An asparagine at the end of a helix lay at the heart of the site studied on the target, a plasmid stabilization protein from Actinomycetes. The binder was an antibody Fv. All structures and binding effects reported here were computed, and none was measured.

Target sequence: MAERSRHPKKDVERALSRAEANQLKVEQNTNRGHKWGDVGCQDTDHAKKSVWSTPRNPGNHAKDLDKYTDGHKDHGR

Starting design: VH: EVKLQESGPGLVAPSQSLSITCTVSGFSDTGPLVNWVRQPPGKGLEWLGMIISPRSAYYNSALKSRLSISKDNSKSQVFLKMNSLQTDDTARYYCARYEFLNGYLVIYYWGQGTSVTVSS VL: DIELTQSPASLAVSLGQRATISCRASKSVLMSDVNFLFWYQQKPGQPPKLLIYLGSIKASGVPDRFWGSGSGTDFTLNIHPVEEEDAATYYCQHRTPSPNTFGAGTKLEIK

Predicted structure:
């Protein structure tokens, strides 16, 4: 079972954990420094939300991730 | 208002397959995200699985070799299939749907369940 | 896979007294400061009804005499004062984040 690592920014990690708890998929990018990964619906072509490794404002980035989660919690949208 | 209605065969012979349909309707019914739970007579609740998307479901590890959950978003229906039934699969089968409470999906809406008896 | 152990399997409590029902998880259900532990009430002939979510938050319409406590692996559901309509079976349930599992249930009877 491949598990993602924790995001280094506490606020971002909280938002990622909340996304997973609401059945969204969090994928870590193992090959790139600027982009940590993505959040998205598991089986749809809905637009994914990028997760940055060192966002300028981690609190605002976490809020953006929370907004994505709130809009996609039903997966079938 | 969110409503769930299970529909199943009632009586099934041993070794056969069970198919149950959960029809979901209500407030923001844009696609079913549904858990299946069963309860043998006089016994506790047993979670069977849940479907997240047409291609992604999670199953109770003890039962997963016999279970398949699928959905048809156009009809707001979720299907449970269970193979190789035995008499101890006799139970009331529920579907249950999440509500979004305080930022989290929580199992909140339950159907009345459908009774399935496995007997010759 | 996280197993939930409820105790006791049944209890009888006099009107007005306290009922305490325990749920122990084999592994922590705490993730990022959130406990993924839920309590349900089931009366005979009815589907389960959500009482407590995320360890301690009461669902809408649940009386103040119900409250949940605990964190990580050890959780309790408390009912005080116990009333006639509280006769039911109580289940804990987890998700972390999947799959879900229910405890075996605790039957509460009123003496």
């Amino acid at each position: 079972m491949a598990e993602r690592s924790r995001h280094p920014k506490k606020d971002v990690e909280r938002a990622l954990s909340r996304a997973e708890a609401n059945q969204l998929k969090v994928e870590q990018n193992t090959n790139r420094g600027h982009k940590w990964g993505d959040v998205g619906c598991q089986d749809t072509d809905h637009a994914k939300k990028s997760v940055w490794s060192t966002p300028r404002n981690p609190g605002n980035h976490a809020k953006d991730l929370d907004k994505y989660t709130d809009g996609h919690k039903d997966h079938g949208r | 208002e969110v409503k769930l209605q299970e529909s199943g065969p009632g009586l099934v012979a041993p070794s056969q397959s069970l198919s149950i349909t959960c029809t979901v309707s209500g407030f923001s019914d844009t696609g079913p995200l549904v858990n299946w739970v069963r309860q043998p007579p006089g016994k506790g609740l047993e979670w069977l699985g849940m479907i997240i998307s047409p291609r992604s479901a999670y199953y109770n590890s003890a039962l997963k070799s016999r279970l398949s959950i699928s959905k048809d978003n156009s009809k707001s229906q979720v299907f449970l299939k269970m193979n190789s039934l035995q008499t101890d699969d006799t139970a009331r089968y529920y579907c249950a749907r999440y509500e979004f409470l305080n930022g989290y999906l929580v199992i909140y809406y339950w159907g009345q369940g459908t009774s399935v008896t496995v007997s010759s | 896979d996280i197993e939930l152990t409820q105790s006791p399997a049944s209890l009888a409590v006099s009107l007005g007294q306290r009922a305490t029902i325990s749920c122990r998880a084999s592994k922590s259900v705490l993730m990022s400061d959130v406990n993924f532990l839920f309590w349900y009430q089931q009366k005979p002939g009815q589907p389960p009804k959500l009482l407590i979510y995320l360890g301690s938050i009461k669902a809408s319409g649940v009386p103040d005499r119900f409250w949940g406590s605990g964190s990580g692996t050890d959780f309790t559901l408390n009912i005080h004062p116990v009333e006639e309509e509280d006769a039911a079976t109580y289940y804990c349930q987890h998700r972390t984040p999947s799959p879900n599992t229910f405890g075996a249930g605790t039957k509460l009877e009123i003496k």

Each chain is numbered sequentially, with H: and L: marking the heavy and light chains and target residues left unprefixed. In the starting model, the backbone of CDR-H3 hydrogen-bonded to that asparagine, N22, and to R18. CDR-H2 met Q23, Q42, D43 and H75 in the target's loops, while the light chain lay against S17 and A21. Each mutant was built on, and compared with, the best design so far, termed the reference.

H:I52→L, in CDR-H2, seemed to diminish predicted affinity. Isoleucine had rested against Q42 and H75, and leucine kept both contacts while also reaching Q23. The contacts therefore did not explain the loss, although the different branching may have fitted less well. The starting design remained the reference.

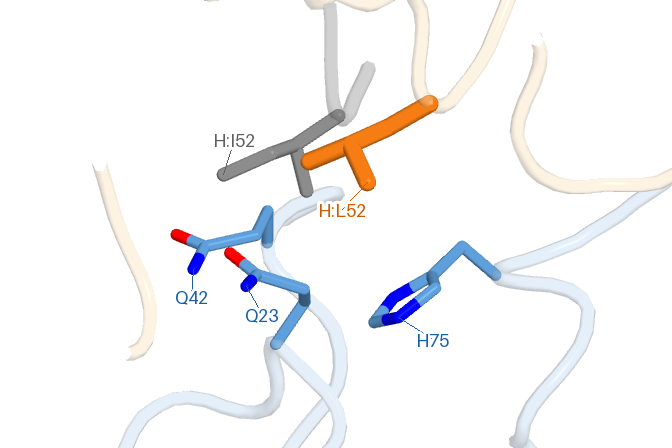
H:I52→L near Q23, Q42 and H75, with the old side chain gray, the new one orange and target residues blue. Here and below, any dashes link polar atoms that lie close in one sampled model; only those that persist from model to model count as bonds in the text.

For H:S28→A with H:G103→W, the predicted binding outlook was strongly negative, and the mutant was dropped. H:S28, in CDR-H1, had only grazed R77, whereas H:G103, in CDR-H3, had bonded through its backbone to R18 and N22. The mutant could not be placed reliably. An indole ring plausibly obstructed the close approach that glycine allowed, but the replacements were not separated.

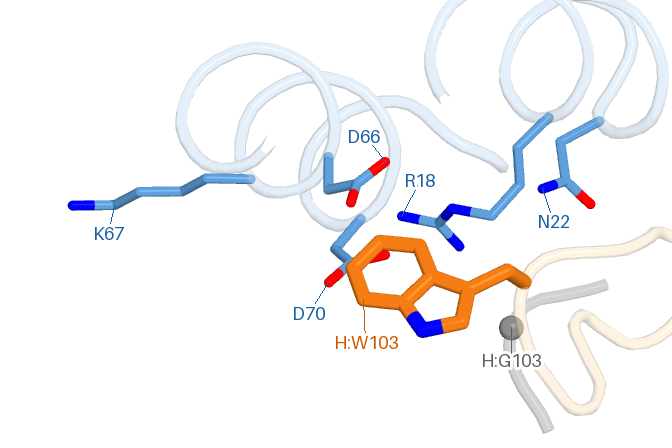
H:G103→W laid onto the earlier design's pose, with R18, N22 and D70.

The computed consequence of H:Y104→F, in CDR-H3, was a loss in complex formation. Tyrosine had lain against R18 and A21, and the mutant had no dependable pose. Only a hydroxyl had been removed, with no hydrogen bond to the target assigned to it, so the cause was unclear. Tyrosine was retained.

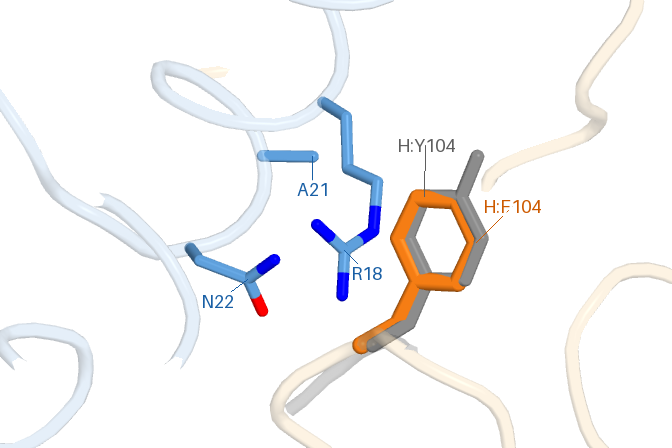
H:Y104→F beside R18, A21 and N22.

H:L105→N, also in CDR-H3, was flagged for a predicted affinity gain. Leucine had leaned on N22 and bonded to it through the backbone. Asparagine preserved that bond and added hydrogen bonds to Q23 and the backbone of K73, while H:Y98 came into contact with Q23. An amide, able to donate and accept hydrogen bonds, apparently suited these polar surroundings better than a hydrocarbon. This mutant became the reference.

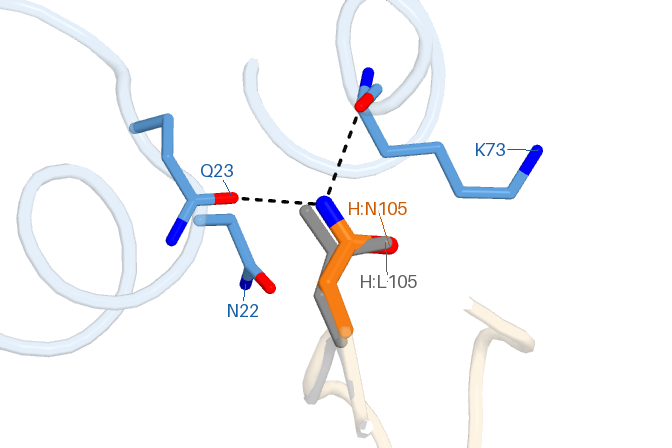
H:L105→N among N22, Q23 and K73.

Combining H:Y98→K and H:Y104→F appeared to diminish modelled affinity sharply. The two CDR-H3 tyrosines had covered Q23 and the R18–A21 patch, respectively, and no trustworthy pose emerged without them. The loss exceeded that of H:Y104→F alone, hinting at a cost from lysine, although the reference had changed in between. Neither replacement was kept.

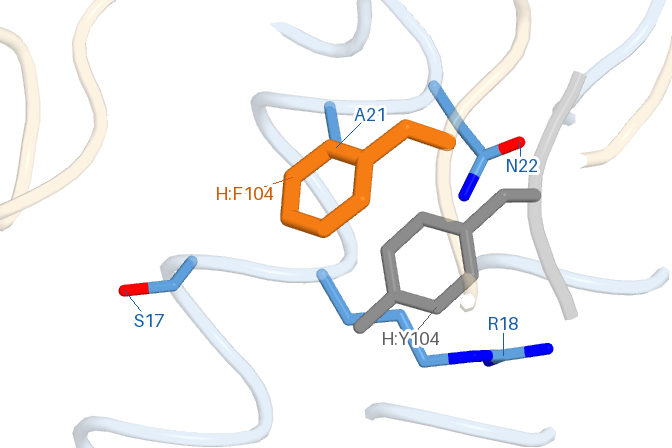
H:Y104→F with S17, R18, A21 and N22.

The predicted binding outlook for H:P32→G with H:F100→Y was positive. Neither proline nor glycine at H:32, in CDR-H1, touched the target consistently. In CDR-H3, phenylalanine had contacted only K73, whereas tyrosine lay against both D70 and K73 and hydrogen-bonded to R18 and D70. The salt bridges from H:R55 to D43 and D45 disappeared, as did the contact of H:Y98 with Q23. The new hydroxyl offered a likely explanation for the gain, but glycine could also have helped by relaxing its loop. Both replacements entered the reference.

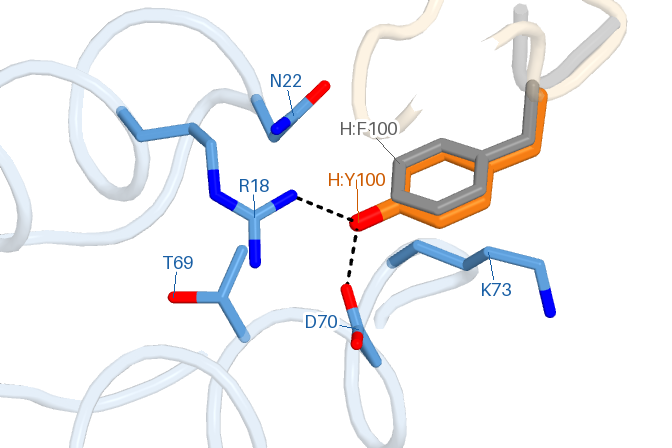
H:F100→Y with R18, D70 and K73.

H:Y104→F together with L:T96→S made essentially no difference to computed complex formation, and the reference stood. Phenylalanine preserved the contacts with R18 and A21, and L:96, in CDR-L3, had no persistent target contact as either residue. The ring thus sufficed here, unlike in the earlier mutants. The altered reference or the accompanying serine might have accounted for this tolerance.

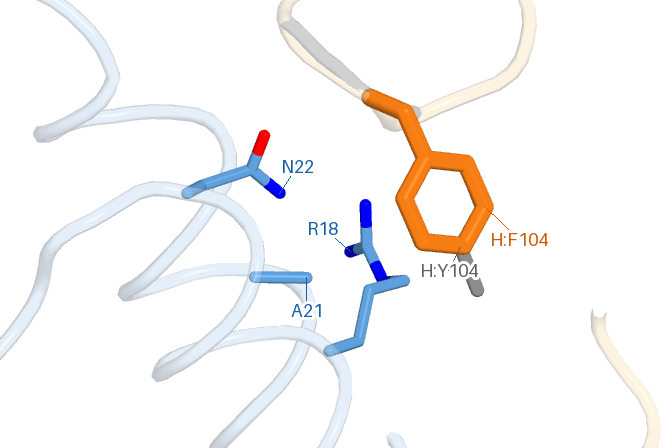
H:Y104→F next to R18, A21 and N22.

H:L33→I, in CDR-H1, was flagged as probably neutral for predicted affinity and was not adopted. Leucine had sat against D74 and H75, while isoleucine kept H75 and exchanged D74 for Q23. A nonpolar side chain of the same size seemed to serve about equally well.

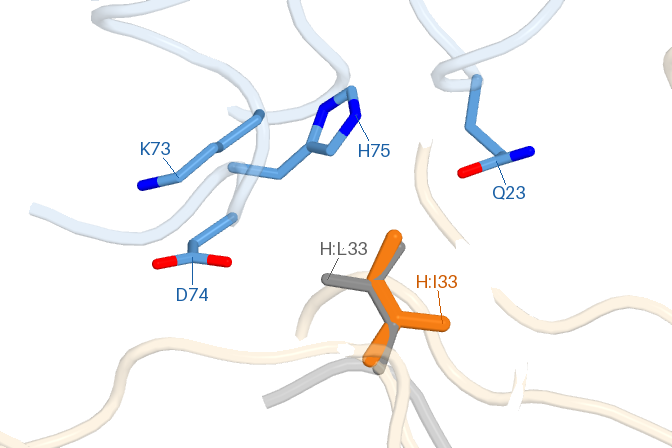
H:L33→I near Q23, D74 and H75.

H:I52→D was predicted to diminish affinity severely and was discarded. In the current reference, isoleucine was nestled among Q23, Q42 and H75, but aspartate yielded no reliable pose. Loss of nonpolar surface and partial burial of a charge were plausible causes. With the milder leucine result, this suggested that both shape and hydrophobicity mattered at H:52.

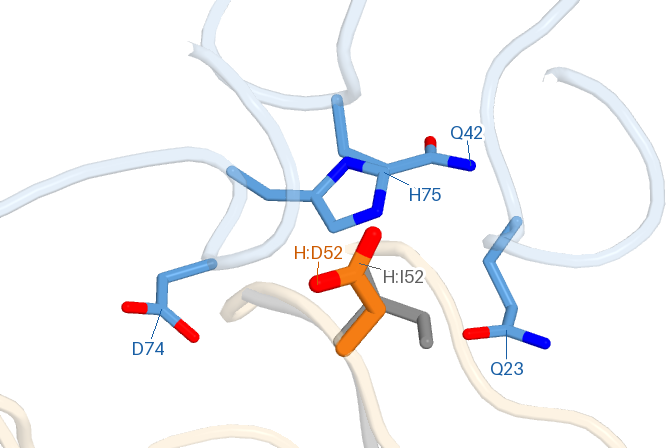
H:I52→D superimposed on the earlier design's pose, with Q23, Q42 and H75.

H:Y100→V with H:N105→S had a markedly negative predicted binding outlook and was set aside. The original side chains had supplied hydrogen bonds to R18, D70, Q23 and the K73 backbone, and the mutant's position on the target was uncertain. Valine lacked the ring and hydroxyl, and serine was probably too short to span the partners of asparagine. Their separate costs were unresolved.

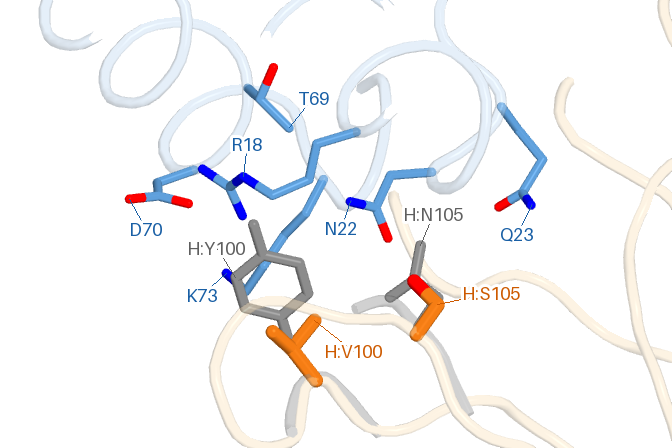
H:Y100→V and H:N105→S laid onto the earlier design's pose, with R18, Q23, D70 and K73.

For H:T30→Q, in CDR-H1, the calculations showed no appreciable difference in complex formation. Threonine had merely brushed R77, whereas glutamine lay along it and hydrogen-bonded to its backbone. R77 was the target's terminal residue and possibly too mobile for these contacts to be worth much. The reference was unchanged.

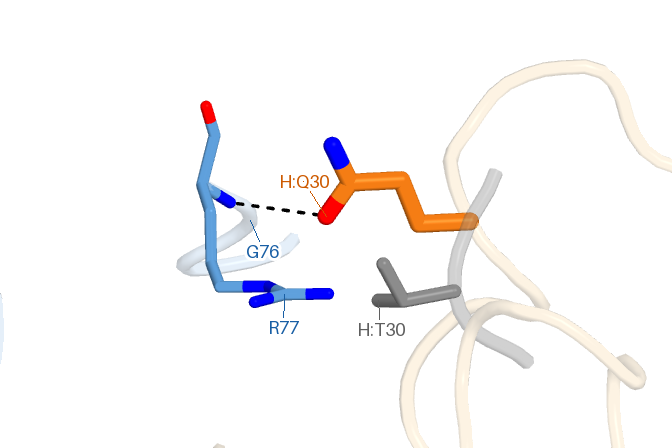
H:T30→Q beside G76 and R77.

H:Y100→R was flagged for a large predicted affinity loss and was rejected. Tyrosine had linked R18 to D70 while resting on D70 and K73, and the arginine mutant gave no credible pose. Although arginine could in principle pair with D70, it lacked the aromatic ring and would have brought positive charge close to R18 and K73.

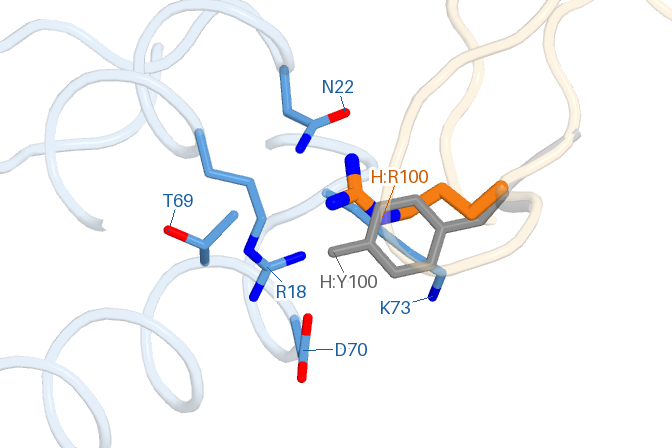
H:Y100→R superimposed on the earlier design's pose, with R18, D70 and K73.

H:L33→I with L:D33→E seemed to leave modelled affinity intact, and neither was carried forward. Isoleucine again held H75 but not D74. In CDR-L1, the salt bridge from aspartate to R14 gave way to glancing contacts of glutamate with K10 and R14. Since H:L33→I alone had been neutral, that salt bridge probably contributed little.

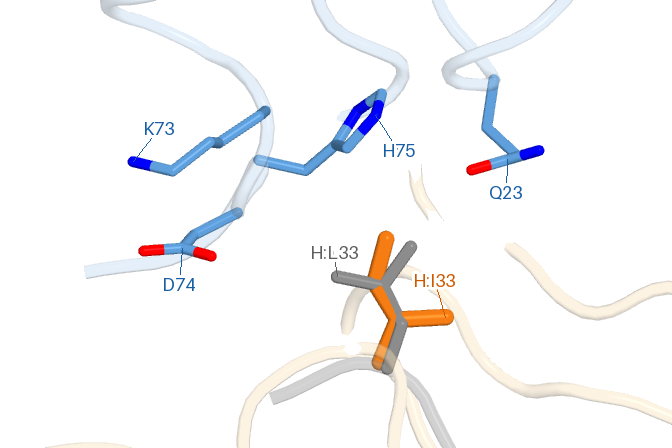
H:L33→I with Q23, D74 and H75.

The predicted binding outlook for H:G103→R was very poor, so glycine stayed. The backbone hydrogen bonds to R18 and N22 vanished, arginine made only slight contact with N22, and the binder shifted on the target. As with the tryptophan-bearing mutant, the result suggested that a large side chain could not be accommodated where the loop met the helix.

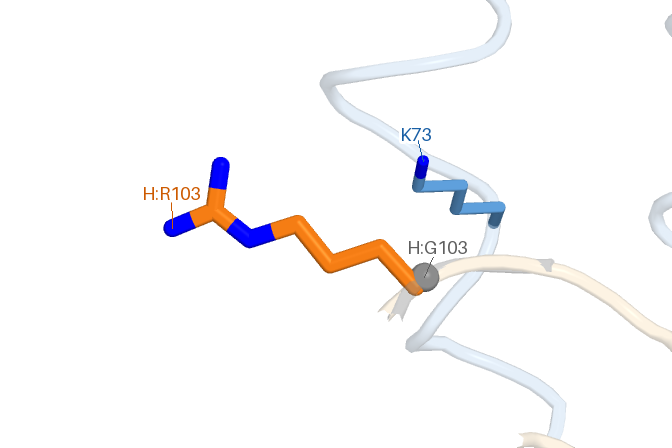
H:G103→R near K73, with the old binder laid onto the new pose.

H:L33→R brought a large computed loss in complex formation and was not retained. In place of leucine's contacts with D74 and H75, arginine hydrogen-bonded to Q23 and the backbones of N22, H72 and K73. Meanwhile, the bonds from H:N105 to Q23 and from H:S56 to Q42 were lost. The long, charged side chain apparently disturbed an existing network, and its own bonds did not compensate.

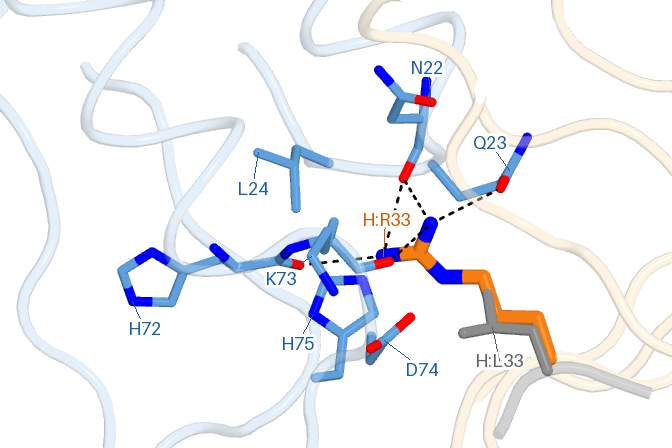
H:L33→R among N22, Q23, H72, K73, D74 and H75.

H:T30→K was flagged as having little predicted effect on affinity, leaving the reference in place. The faint contact of threonine with R77 disappeared, lysine found no lasting partner, and H:D29 settled against R77 instead. Like the glutamine result, this implied that H:30 was peripheral.

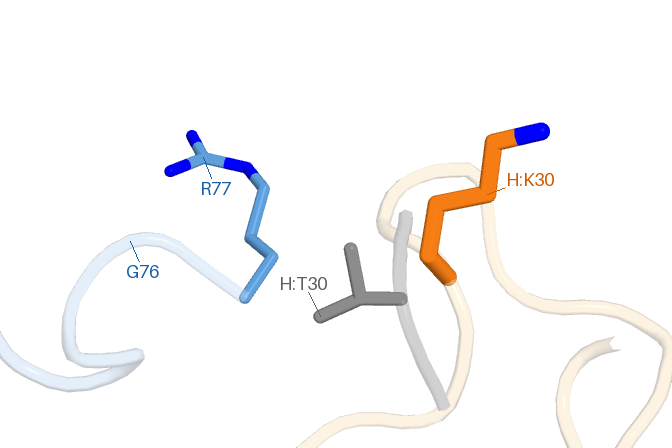
H:T30→K beside G76 and R77.

H:S53→E with H:Y100→V appeared to diminish predicted affinity greatly and was discarded. Serine, in CDR-H2, had scarcely reached Q42, whereas tyrosine had engaged R18, D70 and K73. No convincing pose was obtained. Removal of tyrosine was the likelier cause, given the other mutants lacking it, but a penalty from glutamate near the acidic D43 could not be excluded.

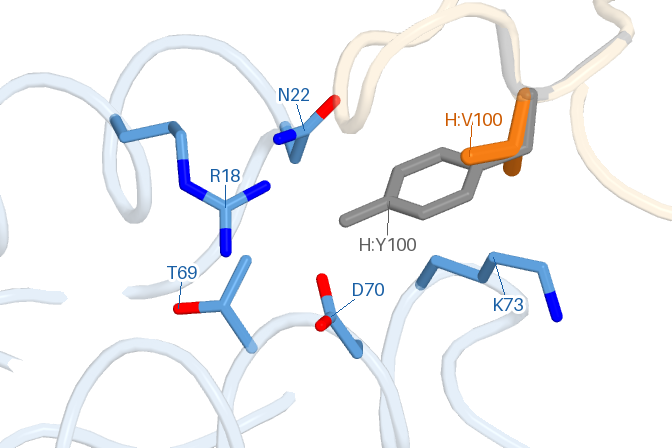
H:Y100→V laid onto the earlier design's pose, with R18, D70 and K73.

The best design overall carried H:P32→G, H:F100→Y and H:L105→N. It was predicted to bind far better than the starting design, with moderate confidence in the modelled interface.

Final design: VH: EVKLQESGPGLVAPSQSLSITCTVSGFSDTGGLVNWVRQPPGKGLEWLGMIISPRSAYYNSALKSRLSISKDNSKSQVFLKMNSLQTDDTARYYCARYEYLNGYNVIYYWGQGTSVTVSS VL: DIELTQSPASLAVSLGQRATISCRASKSVLMSDVNFLFWYQQKPGQPPKLLIYLGSIKASGVPDRFWGSGSGTDFTLNIHPVEEEDAATYYCQHRTPSPNTFGAGTKLEIK

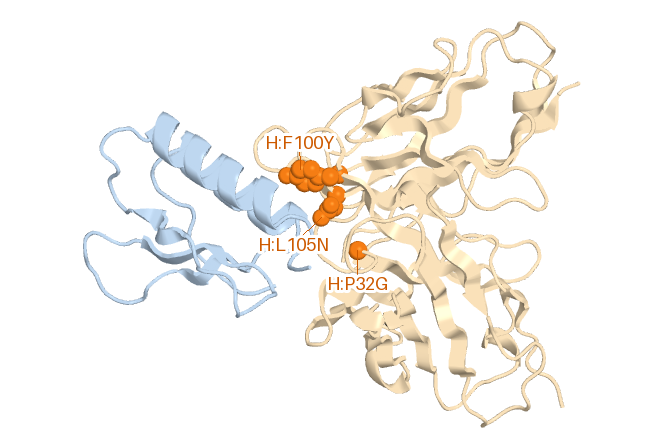
The whole final complex, with the target pale blue, the binder pale orange and side chains that differ from the start as orange spheres.

Taken together, the predictions favored an interface carried by CDR-H3: tyrosine at H:100 between R18, D70 and K73, glycine at H:103 to let the backbone reach R18 and N22, and asparagine at H:105 to link Q23 with the K73 backbone. An aromatic ring at H:104 covered R18 and A21, with tyrosine the safer choice. Around H75, the models preferred nonpolar side chains, namely isoleucine at H:52 and leucine or isoleucine at H:33. Bonds from H:S56 and H:Y58 to Q42 and light-chain contacts with S17 and A21 completed the interface but were not probed directly, while changes near R14 and R77 mattered little. The predictions argued against bulk at H:103, against the charges tried at H:33, H:52 and H:100, and against adding hydrogen bonds at the expense of the network around Q23.